A nanobody against a TetR family transcriptional regulator

Let's begin with the surface our nanobody covers on its target, a TetR family transcriptional regulator. It runs from the N-terminus across helices that mix charged and hydrophobic side chains, and out to a neighboring loop.

Here is the target: MARPRQFDEERAVDAAMRAFWLAGYEATSTQALCEATGLGRSSIYNTFTSKHDLFERALRRYMTAKNATTFELLDSDLDAKAKMRALLWQVVDAPEADPLGCLVVNSMVELAPHDPEVAATLREDQRRRLAALRDALESGRRAGEIDDRKSADELAHFMNATIAGMRVAARGGASRAALAAIAGTALDAL

And here is the starting binder: QVQLVESGGGLVQAGGSLRLSCAASGYTYNIIEIGWFRQAPGKEREGVAAMIIYLGKTLYADSVKGRFTISRDKGKNTVYLQMDSLKPEDTATYYCAALYFTGSGGIKEQWGQGTQVTVSS

Modelled complex:
Amino acid sequence: MARPRQFDEERAVDAAMRAFWLAGYEATSTQALCEATGLGRSSIYNTFTSKHDLFERALRRYMTAKNATTFELLDSDLDAKAKMRALLWQVVDAPEADPLGCLVVNSMVELAPHDPEVAATLREDQRRRLAALRDALESGRRAGEIDDRKSADELAHFMNATIAGMRVAARGGASRAALAAIAGTALDAL
Amino acid sequence: QVQLVESGGGLVQAGGSLRLSCAASGYTYNIIEIGWFRQAPGKEREGVAAMIIYLGKTLYADSVKGRFTISRDKGKNTVYLQMDSLKPEDTATYYCAALYFTGSGGIKEQWGQGTQVTVSS
């Protein structure tokens, strides 16, 4: 979506985020970033210092936006099982395969093994996501909506791993039927 | 799926006001940005105003700053564009558009069908 051109740094980070999402960190050249952002090379580096700094900002922007959508759902009036169903079925009901996948997952695979700053950013994101899931599941356990044979912490880890695994499978071409089977099995465990 | 429906367009005299509405329905939790675009005959579609929900920020084109205001009623999943001090050059089809996360983690756009605004001299 094209924003008005006078939206400066935030627009540039948003455009860079899409470029890194399309090609990955290593394959995204400075020229590609210039083209995506509409900024000259010197303007990019005067504002962002380096390709790596711009990537960290883009990754954090993606995480902030993604977490806000998750928190919007988790803070809603739905019961806990309906919240978990919505998270799982988002993956099942995604329109046609998007070859780009999830920037968080993609960065984990590409960069986390050898980039300590990215690894730390990804760990903080996971911690926040797990805490939000845990809180929603605990509330559901207290309300009798979730089976209390497992702790909210155990269920949060299970849900987080299942959703991440479903996103990987979807990127790899898993059918809607296969994803729905995973989602249904996950719901049964709650 | 998110669906967007605009309303509130019409004919108005220069200097007048109009309020556009964009009602979002379906799975709205995944919307991260929503805004207004316009397209006059023979011109390219241009951004007018946007709300970056996850940052709590609003953005405006220079041509409309001080005259147009974007706002949101979260309870009704509705975004408004209040247009004051309208000029003939504001005449266009106005579209509501949203950026949303797909379930796979991608970002996609959804567009409304558009509503006509005509500002007469």

Numbering is sequential along each chain, not by an antibody scheme. At the outset, the binder's CDR2 lies against target E10, R61, T64 and A65, while CDR3 reaches W21, Y62, K66 and the loop around C102. All structures and binding effects here are computed estimates, and none has been tested experimentally.

Round 1. The bottom line on E33T with I107V is improved predicted binding. In CDR1, E33 pairs with target R3 but sits near the like-charged D14; threonine gives up that salt bridge and hydrogen-bonds to D14. In CDR3, I107 touches W21, whereas valine nestles among target M17, R18, W21 and Y62, with a backbone hydrogen bond to R18. The whole pose shifts, releasing target Q90 and gaining F7 and R11, so neither substitution gets sole credit. Both carry forward.

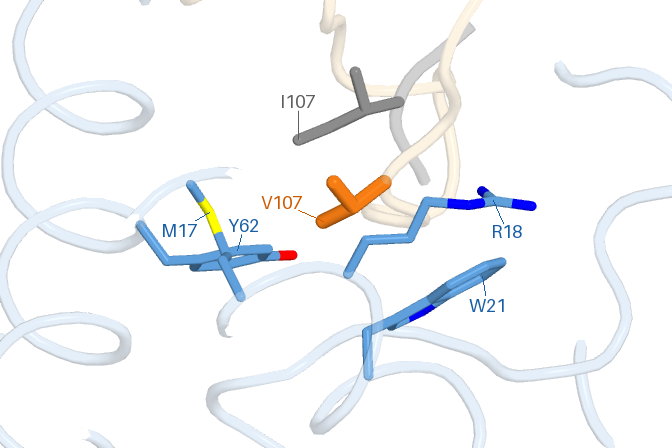
I107V, old side chain gray and new orange, with target M17, R18, W21 and Y62 in blue. Here and below, any dashes link polar atoms that lie close in one sampled model; some don't hold up in repeat predictions, and the text doesn't count them.

Round 2. With Y54W and L59N, the modeled complex is likely far looser than with the running best. In CDR2, Y54 rests on target R61, T64 and A65, and L59 on Q6, F7 and E10. The variant cannot be placed reliably, but polar asparagine may be a poor partner for F7.

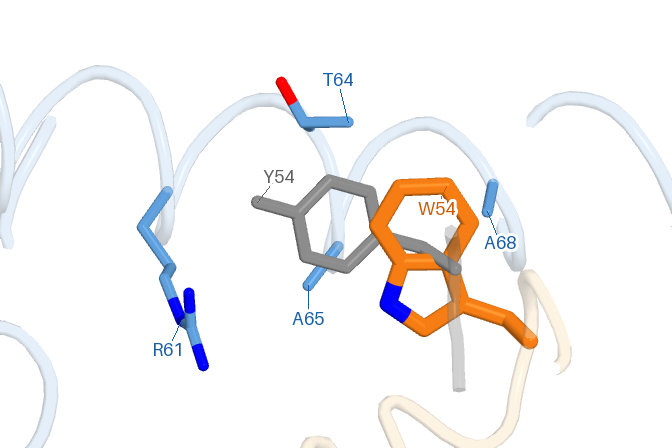
Y54W with target R61, T64, A65 and A68.

Round 3. A note on Y54W with L99T: predicted binding stays about put. Tryptophan keeps target A65 and trades R61 and T64 for A68 and T69. Threonine, in CDR3, keeps leucine's contact with target D14 and adds a hydrogen bond. Tryptophan can evidently fit, which points toward L59N as the previous round's problem. Neither substitution is kept.

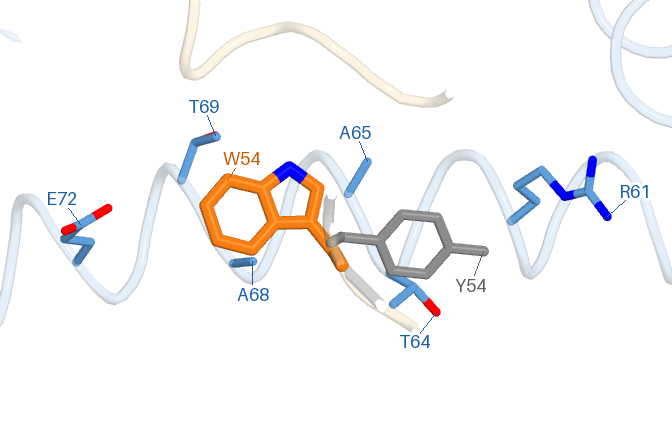
Y54W with target R61, T64, A65, A68, T69 and E72.

Round 4. It seems from the modeling that the L99F, G105D variant binds more strongly than the running best. Phenylalanine extends leucine's contact with target D14 to M17 and R18. Aspartate, also in CDR3, preserves glycine's backbone hydrogen bond to target Y62, adds salt bridges to K66 and R167, and leans on G101 and C102. A broader hydrophobic face and a complementary charge could both help, and we keep both.

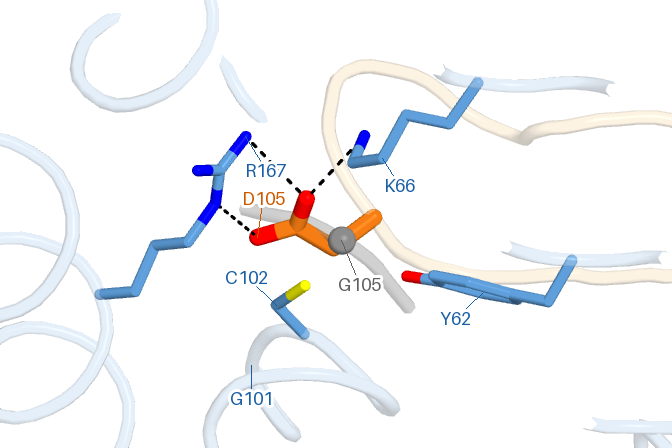
G105D with target Y62, K66, G101, C102 and R167.

Round 5. Carrying Y54W and D105V, the binder forms a predicted interaction far weaker than that of the running best. No dependable pose emerges. Since tryptophan was tolerated in round 3, I suspect the valine, which cannot replace aspartate's salt bridges to target K66 and R167.

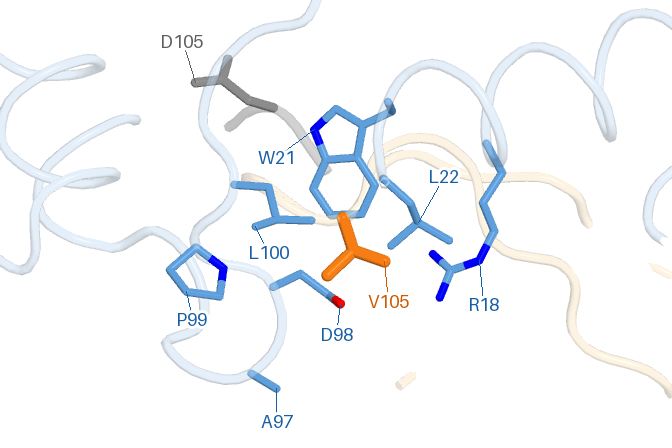
D105V, overlaid on the earlier pose, with target R18, W21, L22 and A97 through L100.

Round 6. If F101L and K108G are made in CDR3, the binder is expected to bind far worse. F101 lies on target Y62, A65 and K66, while K108 only grazes R18. The new pose is uncertain; leucine may cover too little, or glycine may loosen the loop.

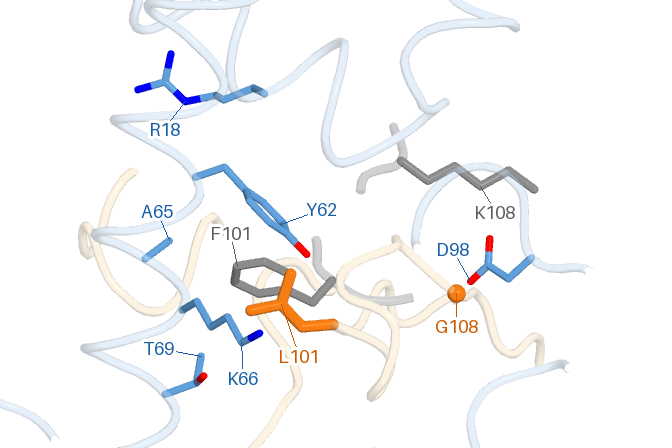
F101L and K108G with target R18, Y62, A65, K66, T69 and D98.

Round 7. The bottom line on A50E with F99H is much poorer predicted binding, with no settled pose. A50, in CDR2, touches target F7, an unwelcoming neighbor for a charge. Histidine is also smaller and more polar than the phenylalanine covering target D14, M17 and R18.

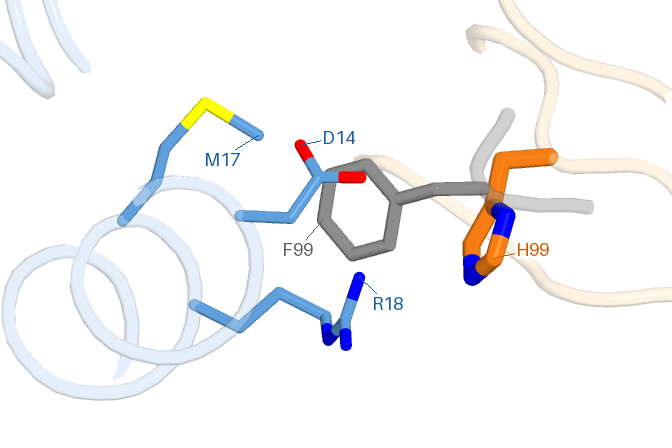
F99H with target D14, M17 and R18.

Round 8. The complex bearing A50N and G103T is predicted to be much looser than the running best, and its geometry is unresolved. Asparagine brings a polar group toward target F7. G103 merely brushes target P95, but CDR3 may need glycine's flexibility there.

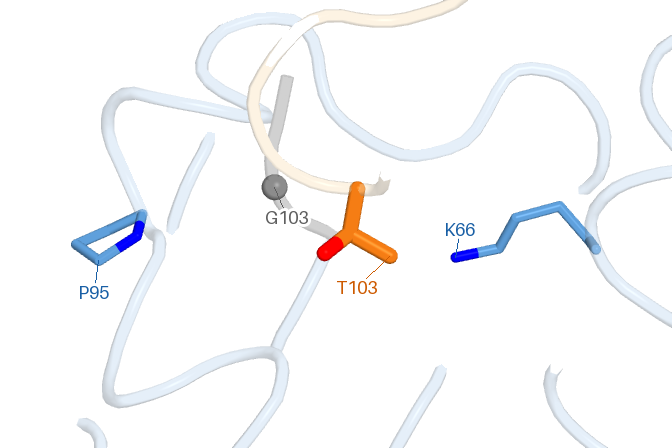
G103T with target K66 and P95.

Round 9. A note on I32Y with A50Y: computed binding goes sharply down. In CDR1, Y32 keeps target A65 but exchanges R61 for M17. Y50 keeps F7, reaches R11 and hydrogen-bonds to D14. Yet binder T33 and F99 lose D14, and framework F37 loses F7. The bulky rings appear to displace their neighbors' contacts.

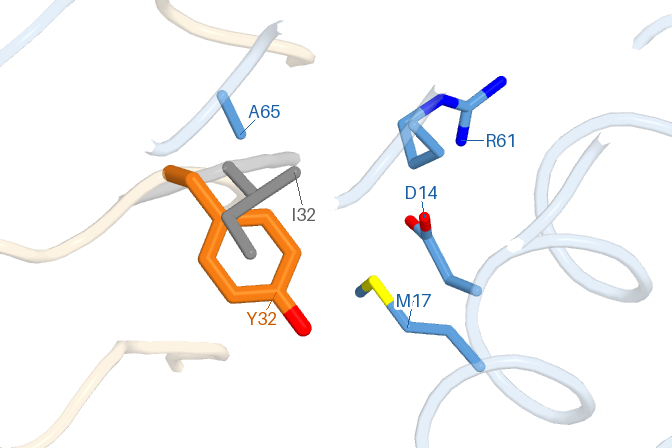
I32Y with target D14, M17, R61 and A65.

Round 10. The T33H, L59Y variant seems, by prediction, to bind more strongly than the running best. Histidine retains the hydrogen bond to target D14 and adds packing against E10 and D14. Tyrosine covers the same Q6, F7 and E10 as leucine, perhaps more fully. The gain comes despite binder K57 nearing the like-charged target R57, and both substitutions carry forward.

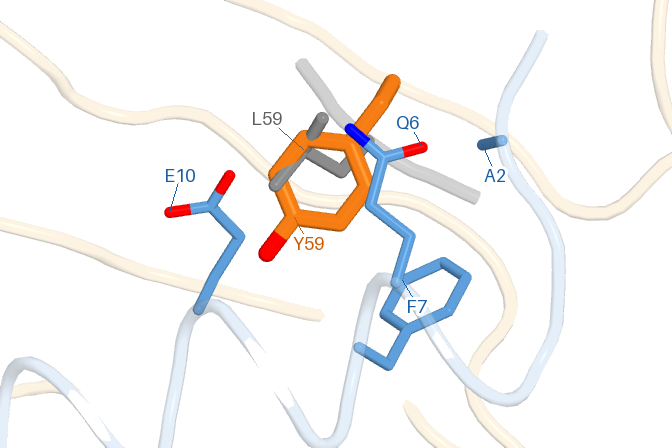
L59Y with target A2, Q6, F7 and E10.

Round 11. Carrying L55T and F99L, the binder makes a far weaker modeled interaction than the running best. In CDR2, threonine scarcely reaches target T64, where L55 rests. Leucine at 99 holds target D14 and M17 but loses R18. Binder I52 and K57 also let go of E10, breaking a salt bridge, so the damage seems to spread.

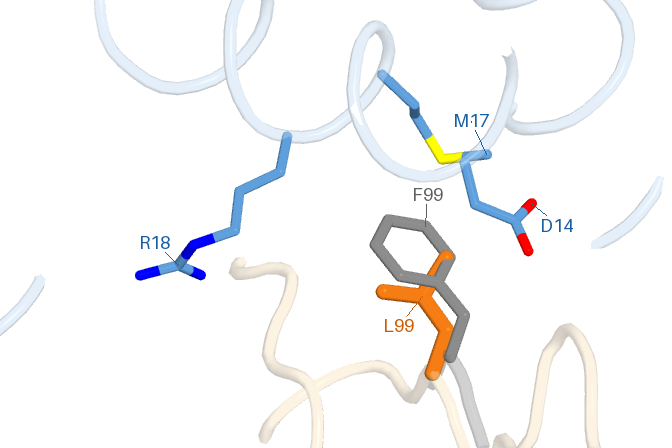
F99L with target D14, M17 and R18.

Round 12. If we make F101T and G103S, predicted binding is far worse, with no trustworthy placement. Threonine probably cannot span target Y62, A65 and K66 as the ring does, and serine may restrict the backbone beside P95.

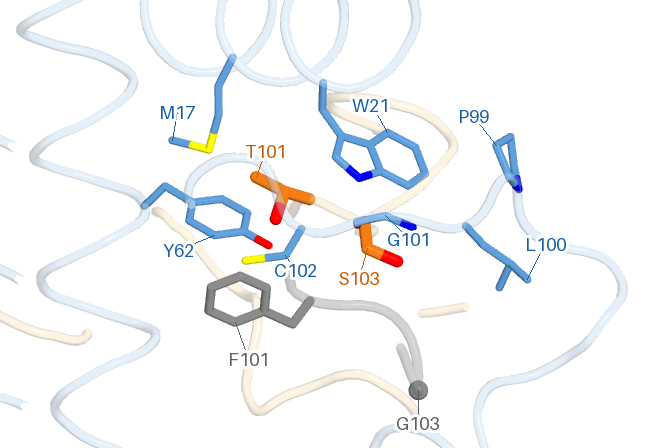
F101T and G103S, overlaid on the earlier pose, with target M17, W21, Y62 and P99 through C102.

Round 13. The bottom line on F99R with T102K is a large predicted loss of binding. These CDR3 positions face acidic target residues, D14 and D98, so positive charges sound sensible. But no convincing pose forms, perhaps because we sacrifice F99's packing on M17 and R18, or T102's hydrogen bond to D98.

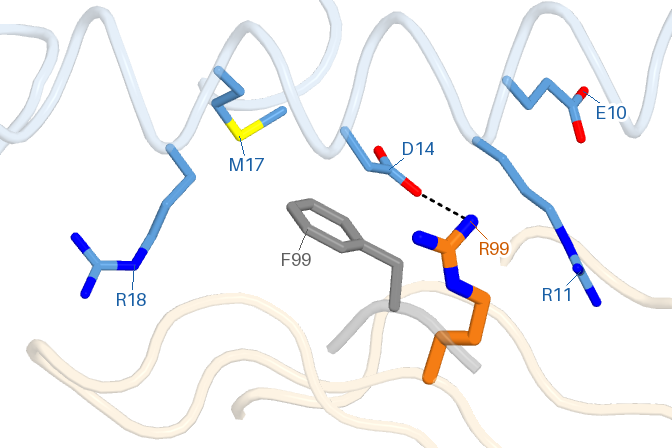
F99R with target E10, R11, D14, M17 and R18.

Round 14. With G103N and V107T, the computed complex is likely far looser than the running best, and its arrangement is unclear. Threonine has valine's shape but brings a hydroxyl toward target M17, W21 and Y62. The glycine near P95 is also gone, so either could be responsible.

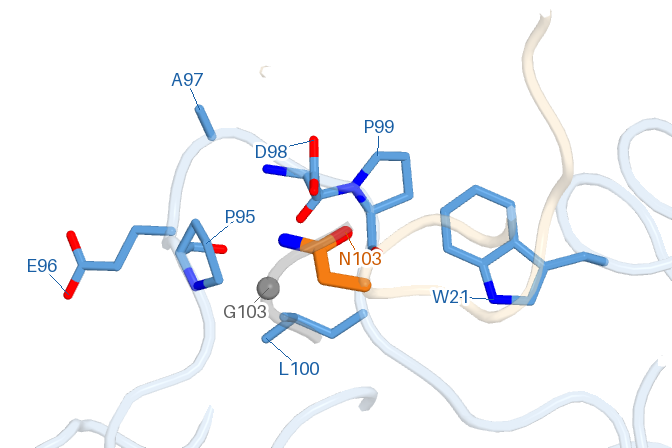
G103N, overlaid on the earlier pose, with target W21 and P95 through L100.

Round 15. A note on S104N with V107W: predicted binding falls steeply, leaving no reliable pose. In CDR3, S104 sits against target A94, and V107 among M17, R18, W21 and Y62. Tryptophan may simply be too big for valine's place.

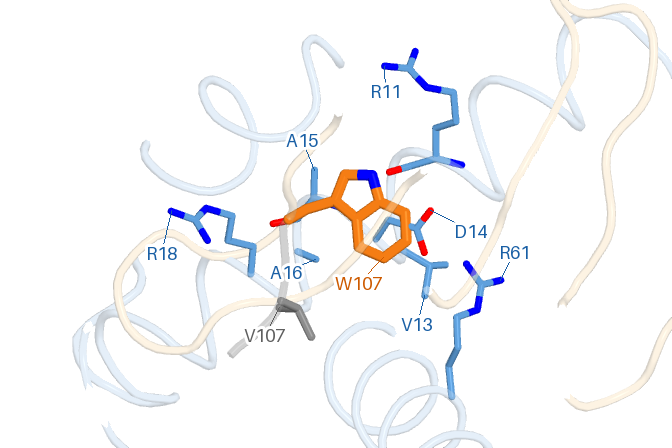
V107W, overlaid on the earlier pose, with target R11, V13 through A16, R18 and R61.

Round 16. It seems the Y59P, S104G variant binds far less strongly than the running best in the model, where its position is doubtful. Proline removes the ring covering target Q6, F7 and E10 and may distort the strand. Glycine removes the side chain beside A94.

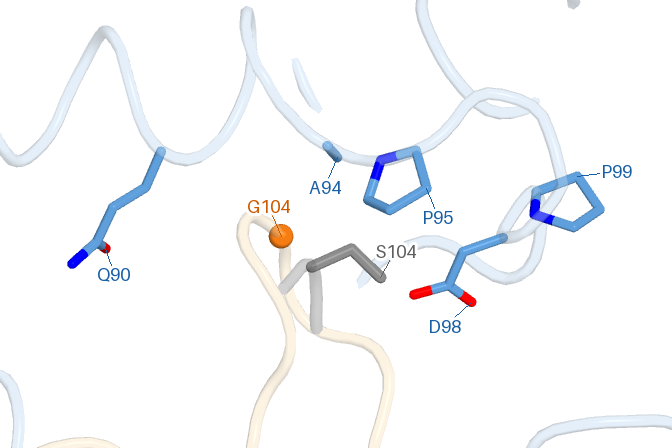
S104G with target Q90, A94, P95, D98 and P99.

Round 17. Carrying I32G and F101R, the binder has a much weaker predicted interaction than the running best and no well-defined pose. Glycine strips the side chain resting on target R61 and A65, and arginine brings positive charge toward K66. Both could hurt.

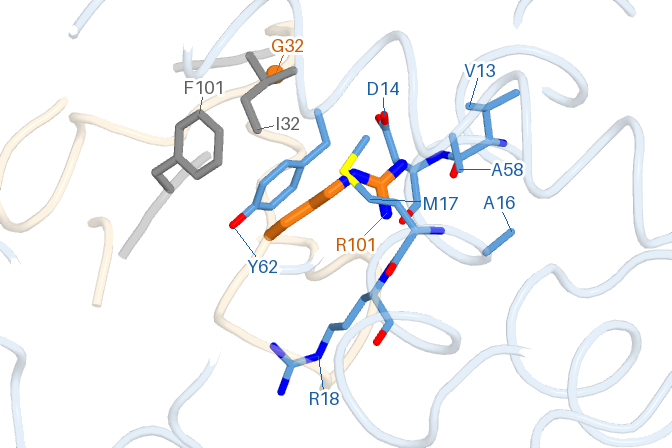
F101R and I32G, overlaid on the earlier pose, with target V13, D14, A16, M17, R18, A58 and Y62.

Round 18. If Y59H and F101H are made, the binder is predicted to bind far worse, and its pose is ambiguous. Histidine keeps a ring at each position, but may be too polar for target F7 on one side, or Y62 and A65 on the other.

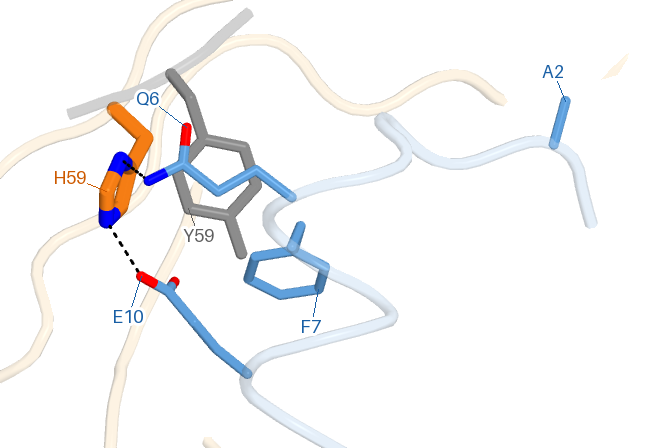
Y59H with target A2, Q6, F7 and E10.

That leaves the round 10 design as the overall best. It differs from the start by E33H, L59Y, L99F, G105D and I107V, and is predicted to bind far better, with a confidently modeled interface.

Here is its sequence: QVQLVESGGGLVQAGGSLRLSCAASGYTYNIIHIGWFRQAPGKEREGVAAMIIYLGKTYYADSVKGRFTISRDKGKNTVYLQMDSLKPEDTATYYCAAFYFTGSDGVKEQWGQGTQVTVSS

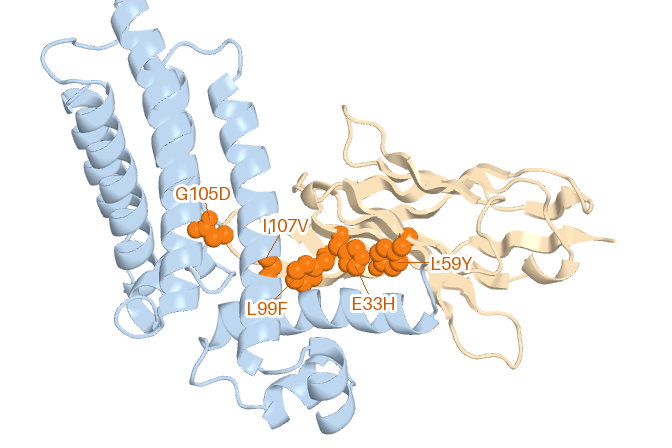
The final complex, target pale blue and binder pale orange, with side chains that differ from the start as orange spheres.

So what does this target want? Because substitutions came in pairs, each preference is an inference. The predictions favor hydrophobic cover: phenylalanine at binder 99 over target M17 and R18, another at 101 over Y62 and A65, a compact valine at 107 beside W21, and tyrosine at 59 over F7, supported by I32 and L55. They favor matched polar partners too: aspartate at binder 105 for target K66 and R167, a hydrogen-bonding histidine at 33 for D14, and lysine at 57 for E10.

They argue against enlarging binder A50, replacing G103, putting polar residues at 59 or 101, making 107 polar or very bulky, and removing the charge at 105. Above all, they favor side chains that add contact while leaving their neighbors' contacts in place.